A phenylalanine at the end of the target's last helix marked the binding site, amid a patch of leucine, isoleucine and valine side chains with polar residues at its rim. The target was a primase-helicase zinc-binding domain-containing protein from Gammaproteobacteria, and the binder was an 87-residue miniprotein. Every structure and binding outcome described here was predicted by computation rather than measured.

Target sequence: MKMNVTETVKQASGHWPNILPALGVKVIKNRHQSCPVCGGSDRFRFDDKEGRGTWFCNQCGAGDGLKLVEKVFGV

Starting binder sequence: DSELRRQALAIMINEAPKALSKSREELAKKYPGAKGEKIIMKMKLDKNGNPVFESMPESEAKKRGFRPTSEREMRPIFRQLLRRMAQ

Backbone model:
């Protein structure tokens, strides 16, 4: 069923600013904010490059929108 | 274990934009004066364990004390979905 996860990420492209708040993950595009993963102040930025939901935290690393949801929910 | 968790996340991710689009369409009909307002959504599991969203315009939510799903509220929903999928 790995194809279901891949297809989900493909269909989520361009929708991450809507998806993440709907799942309770608060992000503000292109602003430094508290990290939704570790809670660290001013460590996190959500830039959503190419609609992929990309982000960076200097403690938690970086990834796309799926990786963010995975880290928030402990996957 | 980790594959089941990834599948649960995929279900949640896939259902959220569908529910948002459906809610915007339905709420624009039900509350025409609230067209274009921010939609407040709360996720829960139905009797069969499927994710469903309850929604209303922000102005209506304020009147009723209806709050969006927080990250803390989402965690037990995620755990419950995992339990049902493991059966």
């Amino acid at each position: 069923m790995k194809m279901n996860v891949t297809e989900t990420v493909k269909q989520a492209s361009g929708h991450w600013p809507n998806i993440l708040p709907a799942l309770g993950v608060k992000v503000i595009k292109n602003r430094h904010q508290s990290c939704p993963v570790c809670g660290g102040s001013d460590r996190f930025r959500f830039d959503d490059k190419e609609g992929r939901g990309t982000w960076f935290c200097n403690q938690c690393g970086a990834g796309d929108g799926l990786k963010l949801v995975e880290k928030v929910f402990g996957v | 274990d980790s594959e089941l968790r990834r599948q649960a996340l995929a279900i949640m991710i896939n259902e959220a934009p569908k529910a948002l689009s459906k809610s915007r369409e339905e709420l624009a009909k039900k509350y025409p004066g609230a067209k274009g307002e921010k939609i407040i959504m709360k996720m829960k599991l139905d009797k069969n364990g499927n994710p469903v969203f309850e929604s209303m315009p922000e102005s209506e939510a304020k009147k009723r004390g209806f709050r969006p799903t927080s990250e803390r509220e989402m965690r037990p929903i995620f755990r419950q979905l995992l339990r049902r999928m493991a059966q």

That phenylalanine, target F73, lay against two helices of the starting binder. Helix 1 ran across the site, setting L9, M12 and I13 on nonpolar target surface and pairing R6 with target E70. Helix 3 brought E71, M74, R75 and F78 to the region around target V72 and F73. Each mutant was made from the current lead, initially the starting design, and compared with it. All replacements refer to binder positions.

The first mutant, L9Q, replaced a helix 1 leucine that nestled among target V69, E70, F73 and V75. It scored far below the starting design, and no reliable binding geometry emerged. Glutamine is close to leucine in size, so the likely cost was placing a polar amide on a largely nonpolar surface.

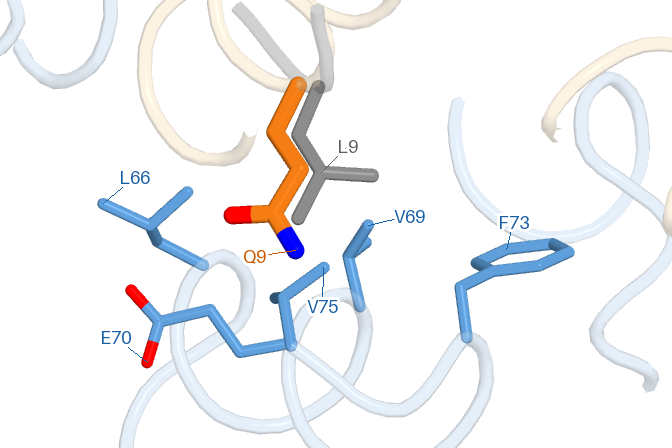
Binder L9Q beside target L66, V69, E70, F73 and V75, with the old side chain in gray, the new one in orange and target residues in blue. In every panel, a dashed line is a polar contact in that particular model; only those that persist from model to model count as bonds in the text.

In helix 3, F78W enlarged an aromatic residue that rested on target F73 and V75. The replacement was predicted to weaken binding. Tryptophan kept target F73 but lost V75, while binder L9 exchanged target F73 for L66 and binder E71 gained contact with F73. The larger ring probably disturbed the way neighboring side chains shared the phenylalanine.

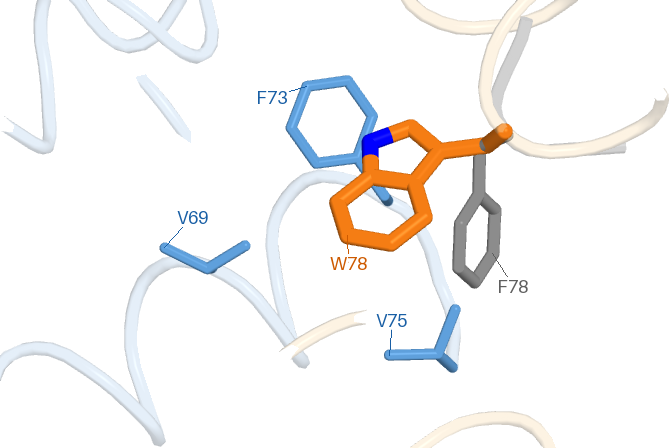
Binder F78W with target V69, F73 and V75.

A16L put a longer side chain on a helix 1 position that only grazed target A22 and L23. This mutant was predicted to destabilize the complex. Its placement on the target was too uncertain for contacts to be assigned, but the gap beside the alanine may have been too narrow for leucine.

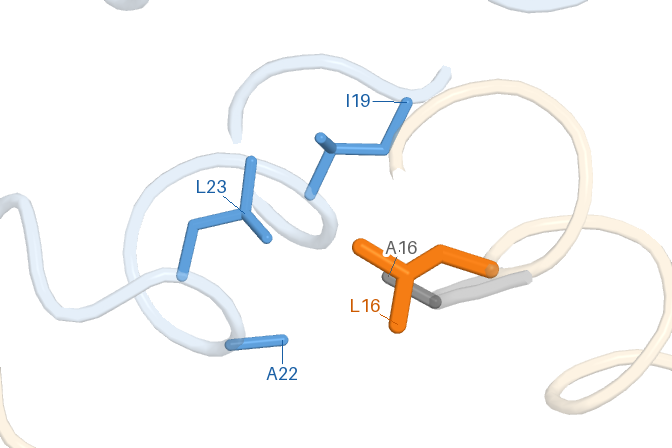
Binder A16L with target I19, A22 and L23.

M74F and F78L were made together in helix 3, where the methionine touched target L23 and F73, and the phenylalanine touched target F73 and V75. The pair scored below the current lead. Binder F74 retained only target F73, which L78 merely brushed. In helix 1, L9 lost target F73 and M12 lost target L23. Moving the aromatic ring by one helical turn apparently loosened the whole cluster, although neither replacement could be blamed individually.

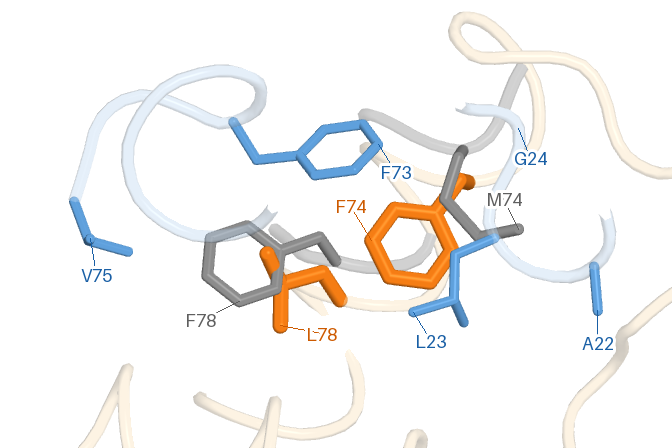
Binder M74F and F78L with target A22, L23, G24, F73 and V75.

The next mutant combined R6H, at the arginine that formed a salt bridge with target E70, and L9N, at the leucine lying on target V69, E70, F73 and V75. It was predicted to diminish binding, and the complex could not be modelled with confidence. A polar residue at position 9 was a plausible cause, given L9Q, but the histidine's share remained unknown.

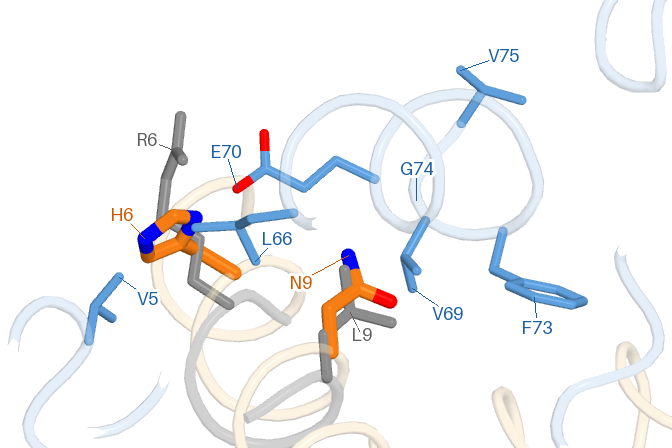
Binder R6H and L9N with target V5, L66, V69, E70, F73, G74 and V75.

R6L changed only the arginine, removing the charge that paired with target E70. The mutant scored about level with the current lead and was not kept. Leucine lay against target V5 and E70, while binder Q7 reached target K2 and binder A10 reached target M3. Either the salt bridge contributed little, as is common for ion pairs exposed to water, or the new packing made up for it.

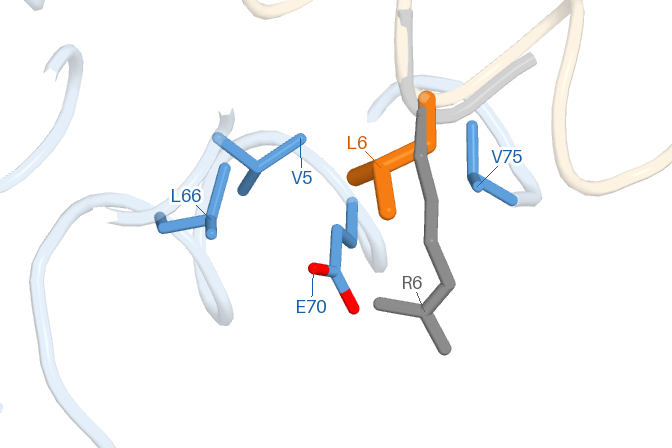
Binder R6L with target V5, L66, E70 and V75.

Q7I altered the adjacent helix 1 glutamine, which had no consistent contact with the target. The replacement was predicted to weaken binding greatly, and it left no dependable model of the complex. The contacts did not explain this loss. A nonpolar, β-branched side chain may have suited this part of the helix poorly.

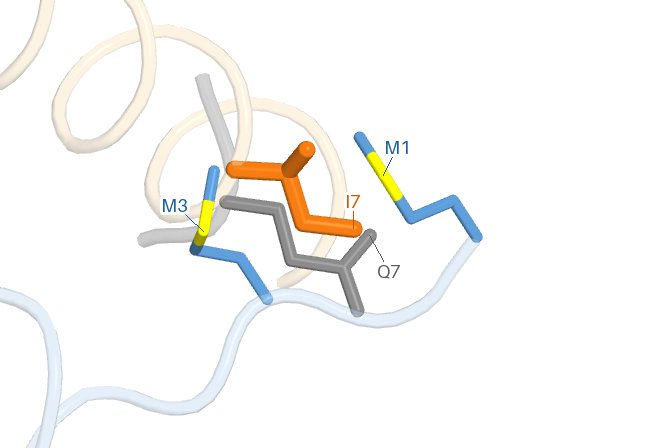
Binder Q7I with target M1 and M3.

In helix 3, E71L replaced a glutamate that leaned on target V72. It was predicted to strengthen binding, and the mutant became the current lead. Leucine kept target V72 and added G24 and F73. The gain plausibly came from taking a carboxylate away from the edge of the nonpolar patch and supplying aliphatic carbons that could reach the phenylalanine.

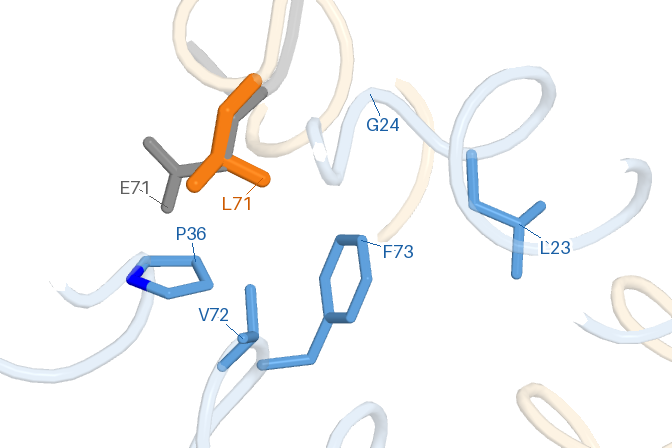
Binder E71L with target L23, G24, P36, V72 and F73.

With L71 in place, M41V was paired with R75P. Binder M41, in strand 1, made only glancing contact with target A22, and R75, in helix 3, hydrogen-bonded to the backbone of target V72. The mutant scored below the current lead. Valine settled against target A22 and binder N14 gained target M3, but proline had no lasting contact, and binder L71 left target V72 and F73 for V25. Proline lacks the amide hydrogen used in helical bonding and may have distorted helix 3, though its effect was not isolated.

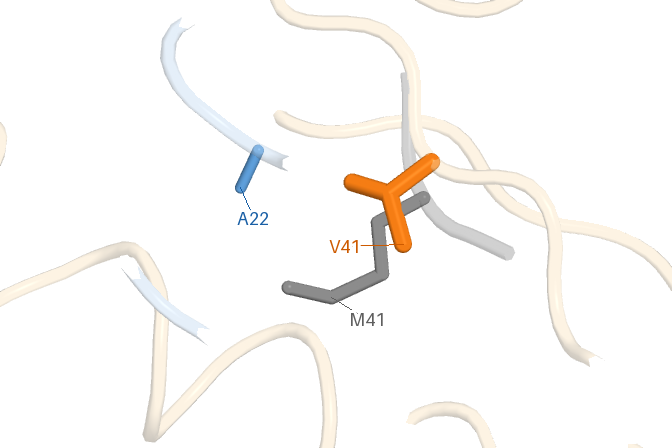
Binder M41V with target A22.

A16V and M85W changed a helix 1 alanine, now in contact with target I19, and a helix 3 methionine with no regular target partner. Together they were predicted to destabilize the complex. Valine touched target I19 and A22, and tryptophan reached target M1. Binder R6 gained target M3 and binder N14 hydrogen-bonded to target Q11, but binder A10 lost target T8. Extra bulk at position 16 could have shifted helix 1, consistent with A16L, although the tryptophan may also have mattered.

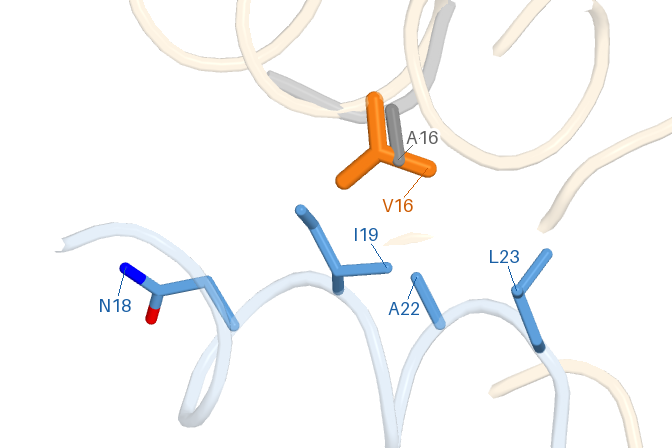
Binder A16V with target N18, I19, A22 and L23.

K42R in strand 1 and I77L in helix 3 were conservative replacements of residues that did not steadily engage the target. The double mutant scored above the current lead, and both replacements were carried forward. Neither new side chain engaged the target, and the only added contact was between binder N14 and target M3. The interface thus offered little explanation, and an indirect effect of either replacement on the binder's fold was possible.

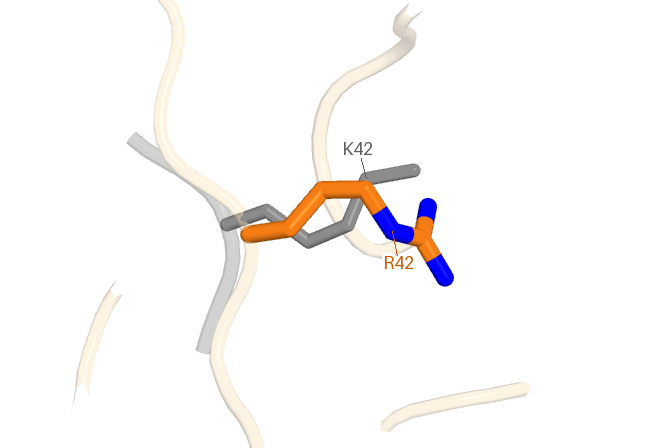
Binder K42R, with no target residue near enough to be drawn.

L20M, at a helix 1 leucine touching target N18, was then combined with F78L, at the ring resting on target F73. This combination was predicted to diminish binding. Both new residues kept those partners, and binder I11 gained target M1, so no lost contact accounted for the result. Leucine may have covered target F73 less well than phenylalanine did, but a cost from the flexible methionine could not be excluded.

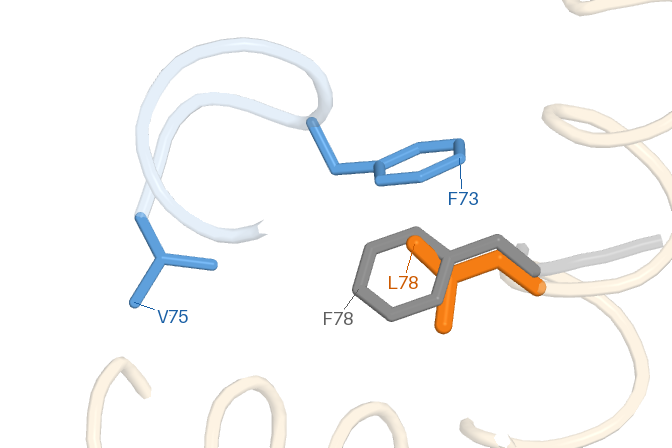
Binder F78L with target F73 and V75.

Farther along helix 1, R24N shortened an arginine that just skimmed target N18. The mutant scored below the current lead. Asparagine made no persistent target contact, although binder F53 gained target A22. So marginal a lost contact was a thin explanation, and the low helix propensity of asparagine may have contributed.

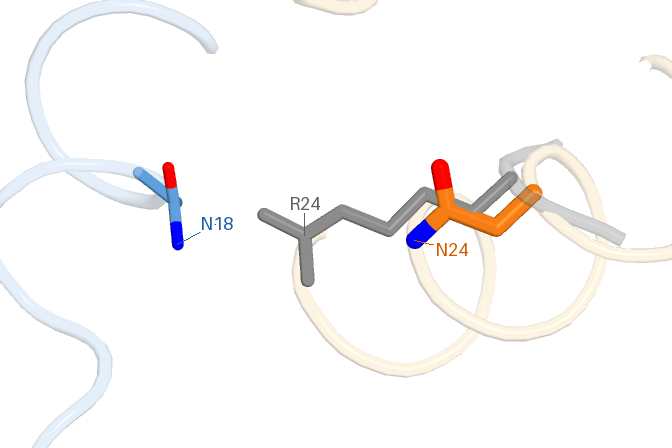
Binder R24N with target N18.

L9Q was tried again in the current lead, where the leucine still sat among target V69, E70, F73 and V75. It was predicted to weaken binding. This time contacts could be assigned: glutamine kept target V69 and E70 but lost F73 and V75, and binder R5 moved from target V75 to G74. This supported the inference that position 9 needed a nonpolar side chain to cover the patch.

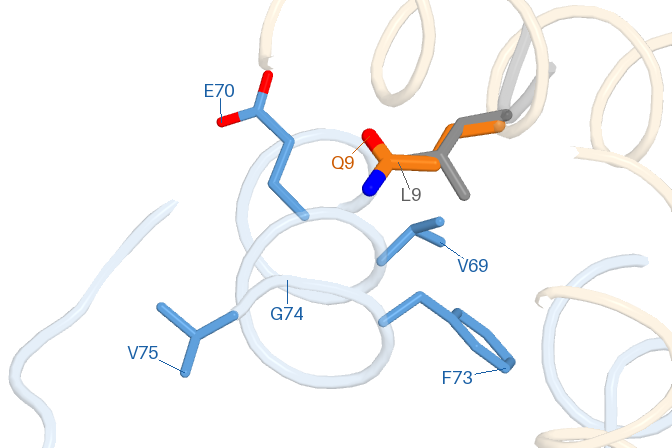
Binder L9Q with target V69, E70, F73, G74 and V75.

L71F and F78R altered two helix 3 residues that both touched target F73, with the leucine also touching target V72. The mutant was predicted to destabilize the complex severely, and no trustworthy arrangement of the two chains was obtained. A charged group at position 78 probably suited the nonpolar surface badly, although crowding by the new ring at position 71 was also possible.

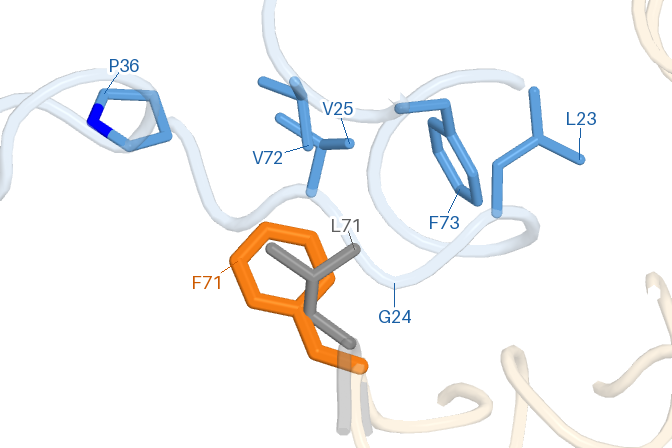
Binder L71F with target L23, G24, V25, P36, V72 and F73.

R5Y replaced a helix 1 arginine lying on target V75, and the accompanying M74S replaced the methionine that spanned target L23 and F73. The pair scored below the current lead. Tyrosine touched target G74 and hydrogen-bonded to the backbone of target E70, F73 and G74, while serine bonded to the backbone of target L23 and still touched F73. Binder M43, F53 and R75 gained target L23, A22 and F73, respectively, but binder L9 lost target V69 and V75. The new hydrogen bonds, which must compete with water, apparently did not repay the lost nonpolar packing.

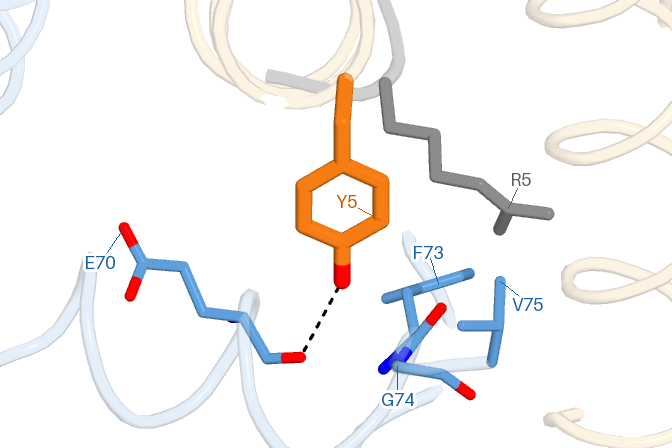
Binder R5Y with target E70, F73, G74 and V75.

P17R replaced a proline within helix 1 that contacted target H15 and I19. It was predicted to boost binding greatly, and the mutant became the current lead. Arginine kept both partners and also lay along target Q11, forming a hydrogen bond with it. Binder L20 gained target I19, and binder M41 and F53 both met target A22. The long side chain likely joined nonpolar packing to a polar contact at the rim, and removing proline may also have let the helix seat better.

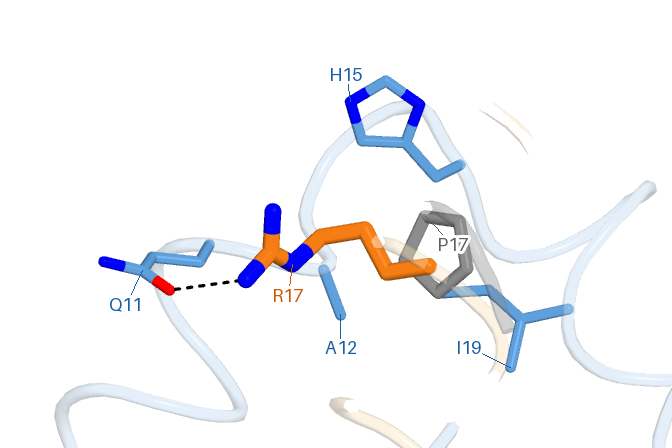
Binder P17R with target Q11, A12, H15 and I19.

R6K kept the positive charge at the position that formed the salt bridge with target E70. Predicted binding was essentially unchanged, and the current lead was retained. Lysine only brushed target V5 and E70, without forming the bridge. Together with R6L, this suggested that the ion pair was dispensable.

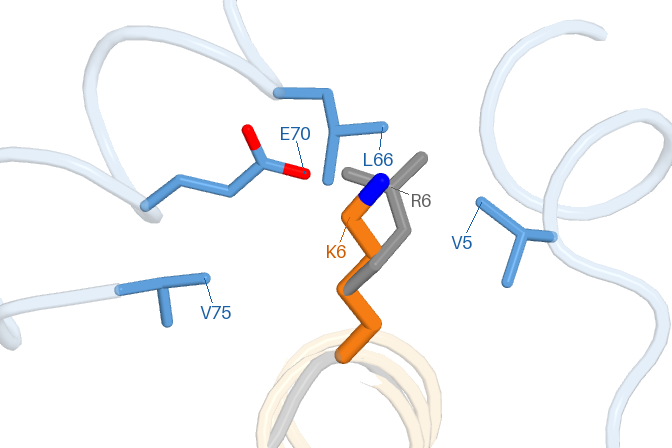
Binder R6K with target V5, L66, E70 and V75.

L71K introduced a positive charge where leucine rested on target V72 and F73. The mutant scored on a par with the current lead and was not adopted. Lysine kept both contacts, made a backbone-to-backbone hydrogen bond with target G24 and bonded to the backbone of target P36, while binder M12 lost target F73. Its methylene chain presumably stood in for leucine, implying that the position tolerated a positive charge if the packing was preserved.

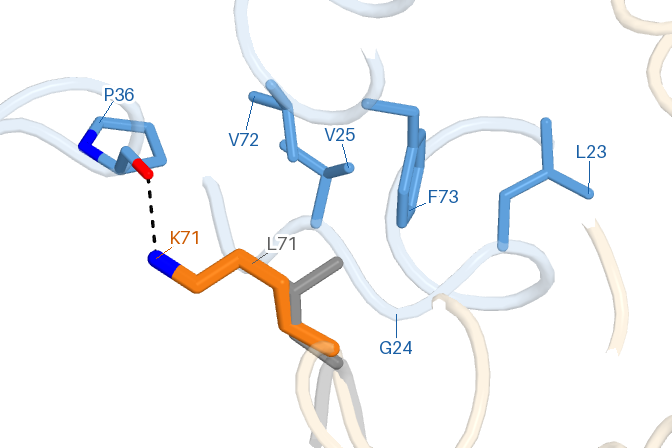
Binder L71K with target L23, G24, V25, P36, V72 and F73.

The best design overall carried P17R, K42R, E71L and I77L. It scored far above the starting design, and its interface was predicted with confidence.

Final binder sequence: DSELRRQALAIMINEARKALSKSREELAKKYPGAKGEKIIMRMKLDKNGNPVFESMPESEAKKRGFRPTSLREMRPLFRQLLRRMAQ

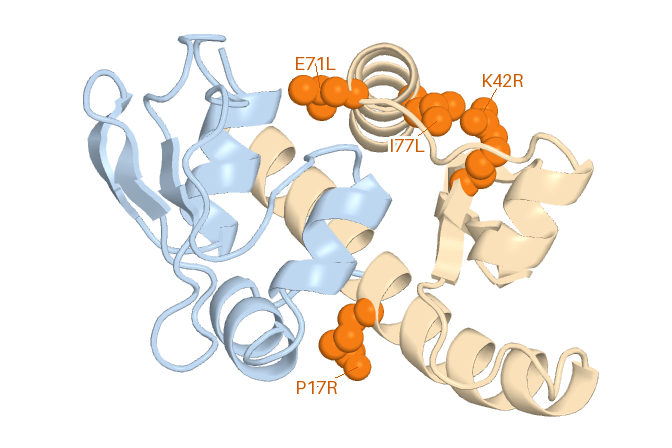
The final complex, with the target in pale blue, the binder in pale orange and side chains that differ from the start as orange spheres.

The predictions favored a binder that surrounded target F73 and its nonpolar neighbors with L9, M12 and I13 from helix 1 and residues 71, 74 and 78 from helix 3. Among the variants tried, leucine was preferred at binder position 9 and phenylalanine at 78. Methionine appeared to suit 74, although it was only replaced in double mutants. Position 71 favored an aliphatic stretch that reached target V72 and F73, which leucine or lysine could supply. At 17, arginine was strongly preferred to proline, spanning target H15 and I19 and hydrogen-bonding to Q11. Position 6 accepted arginine, lysine or leucine, and binder R42 and L77 were favored as a pair for reasons that remained unclear.

The predictions disfavored polar residues at binder position 9, added bulk at 16, tryptophan at 78, isoleucine at 7 and asparagine at 24. Proline at 75 and leucine or arginine at 78 also appeared best avoided, on the evidence of double mutants alone. Added contacts and hydrogen bonds were no assurance of better predicted binding, and the favored designs kept the packing around target F73 intact.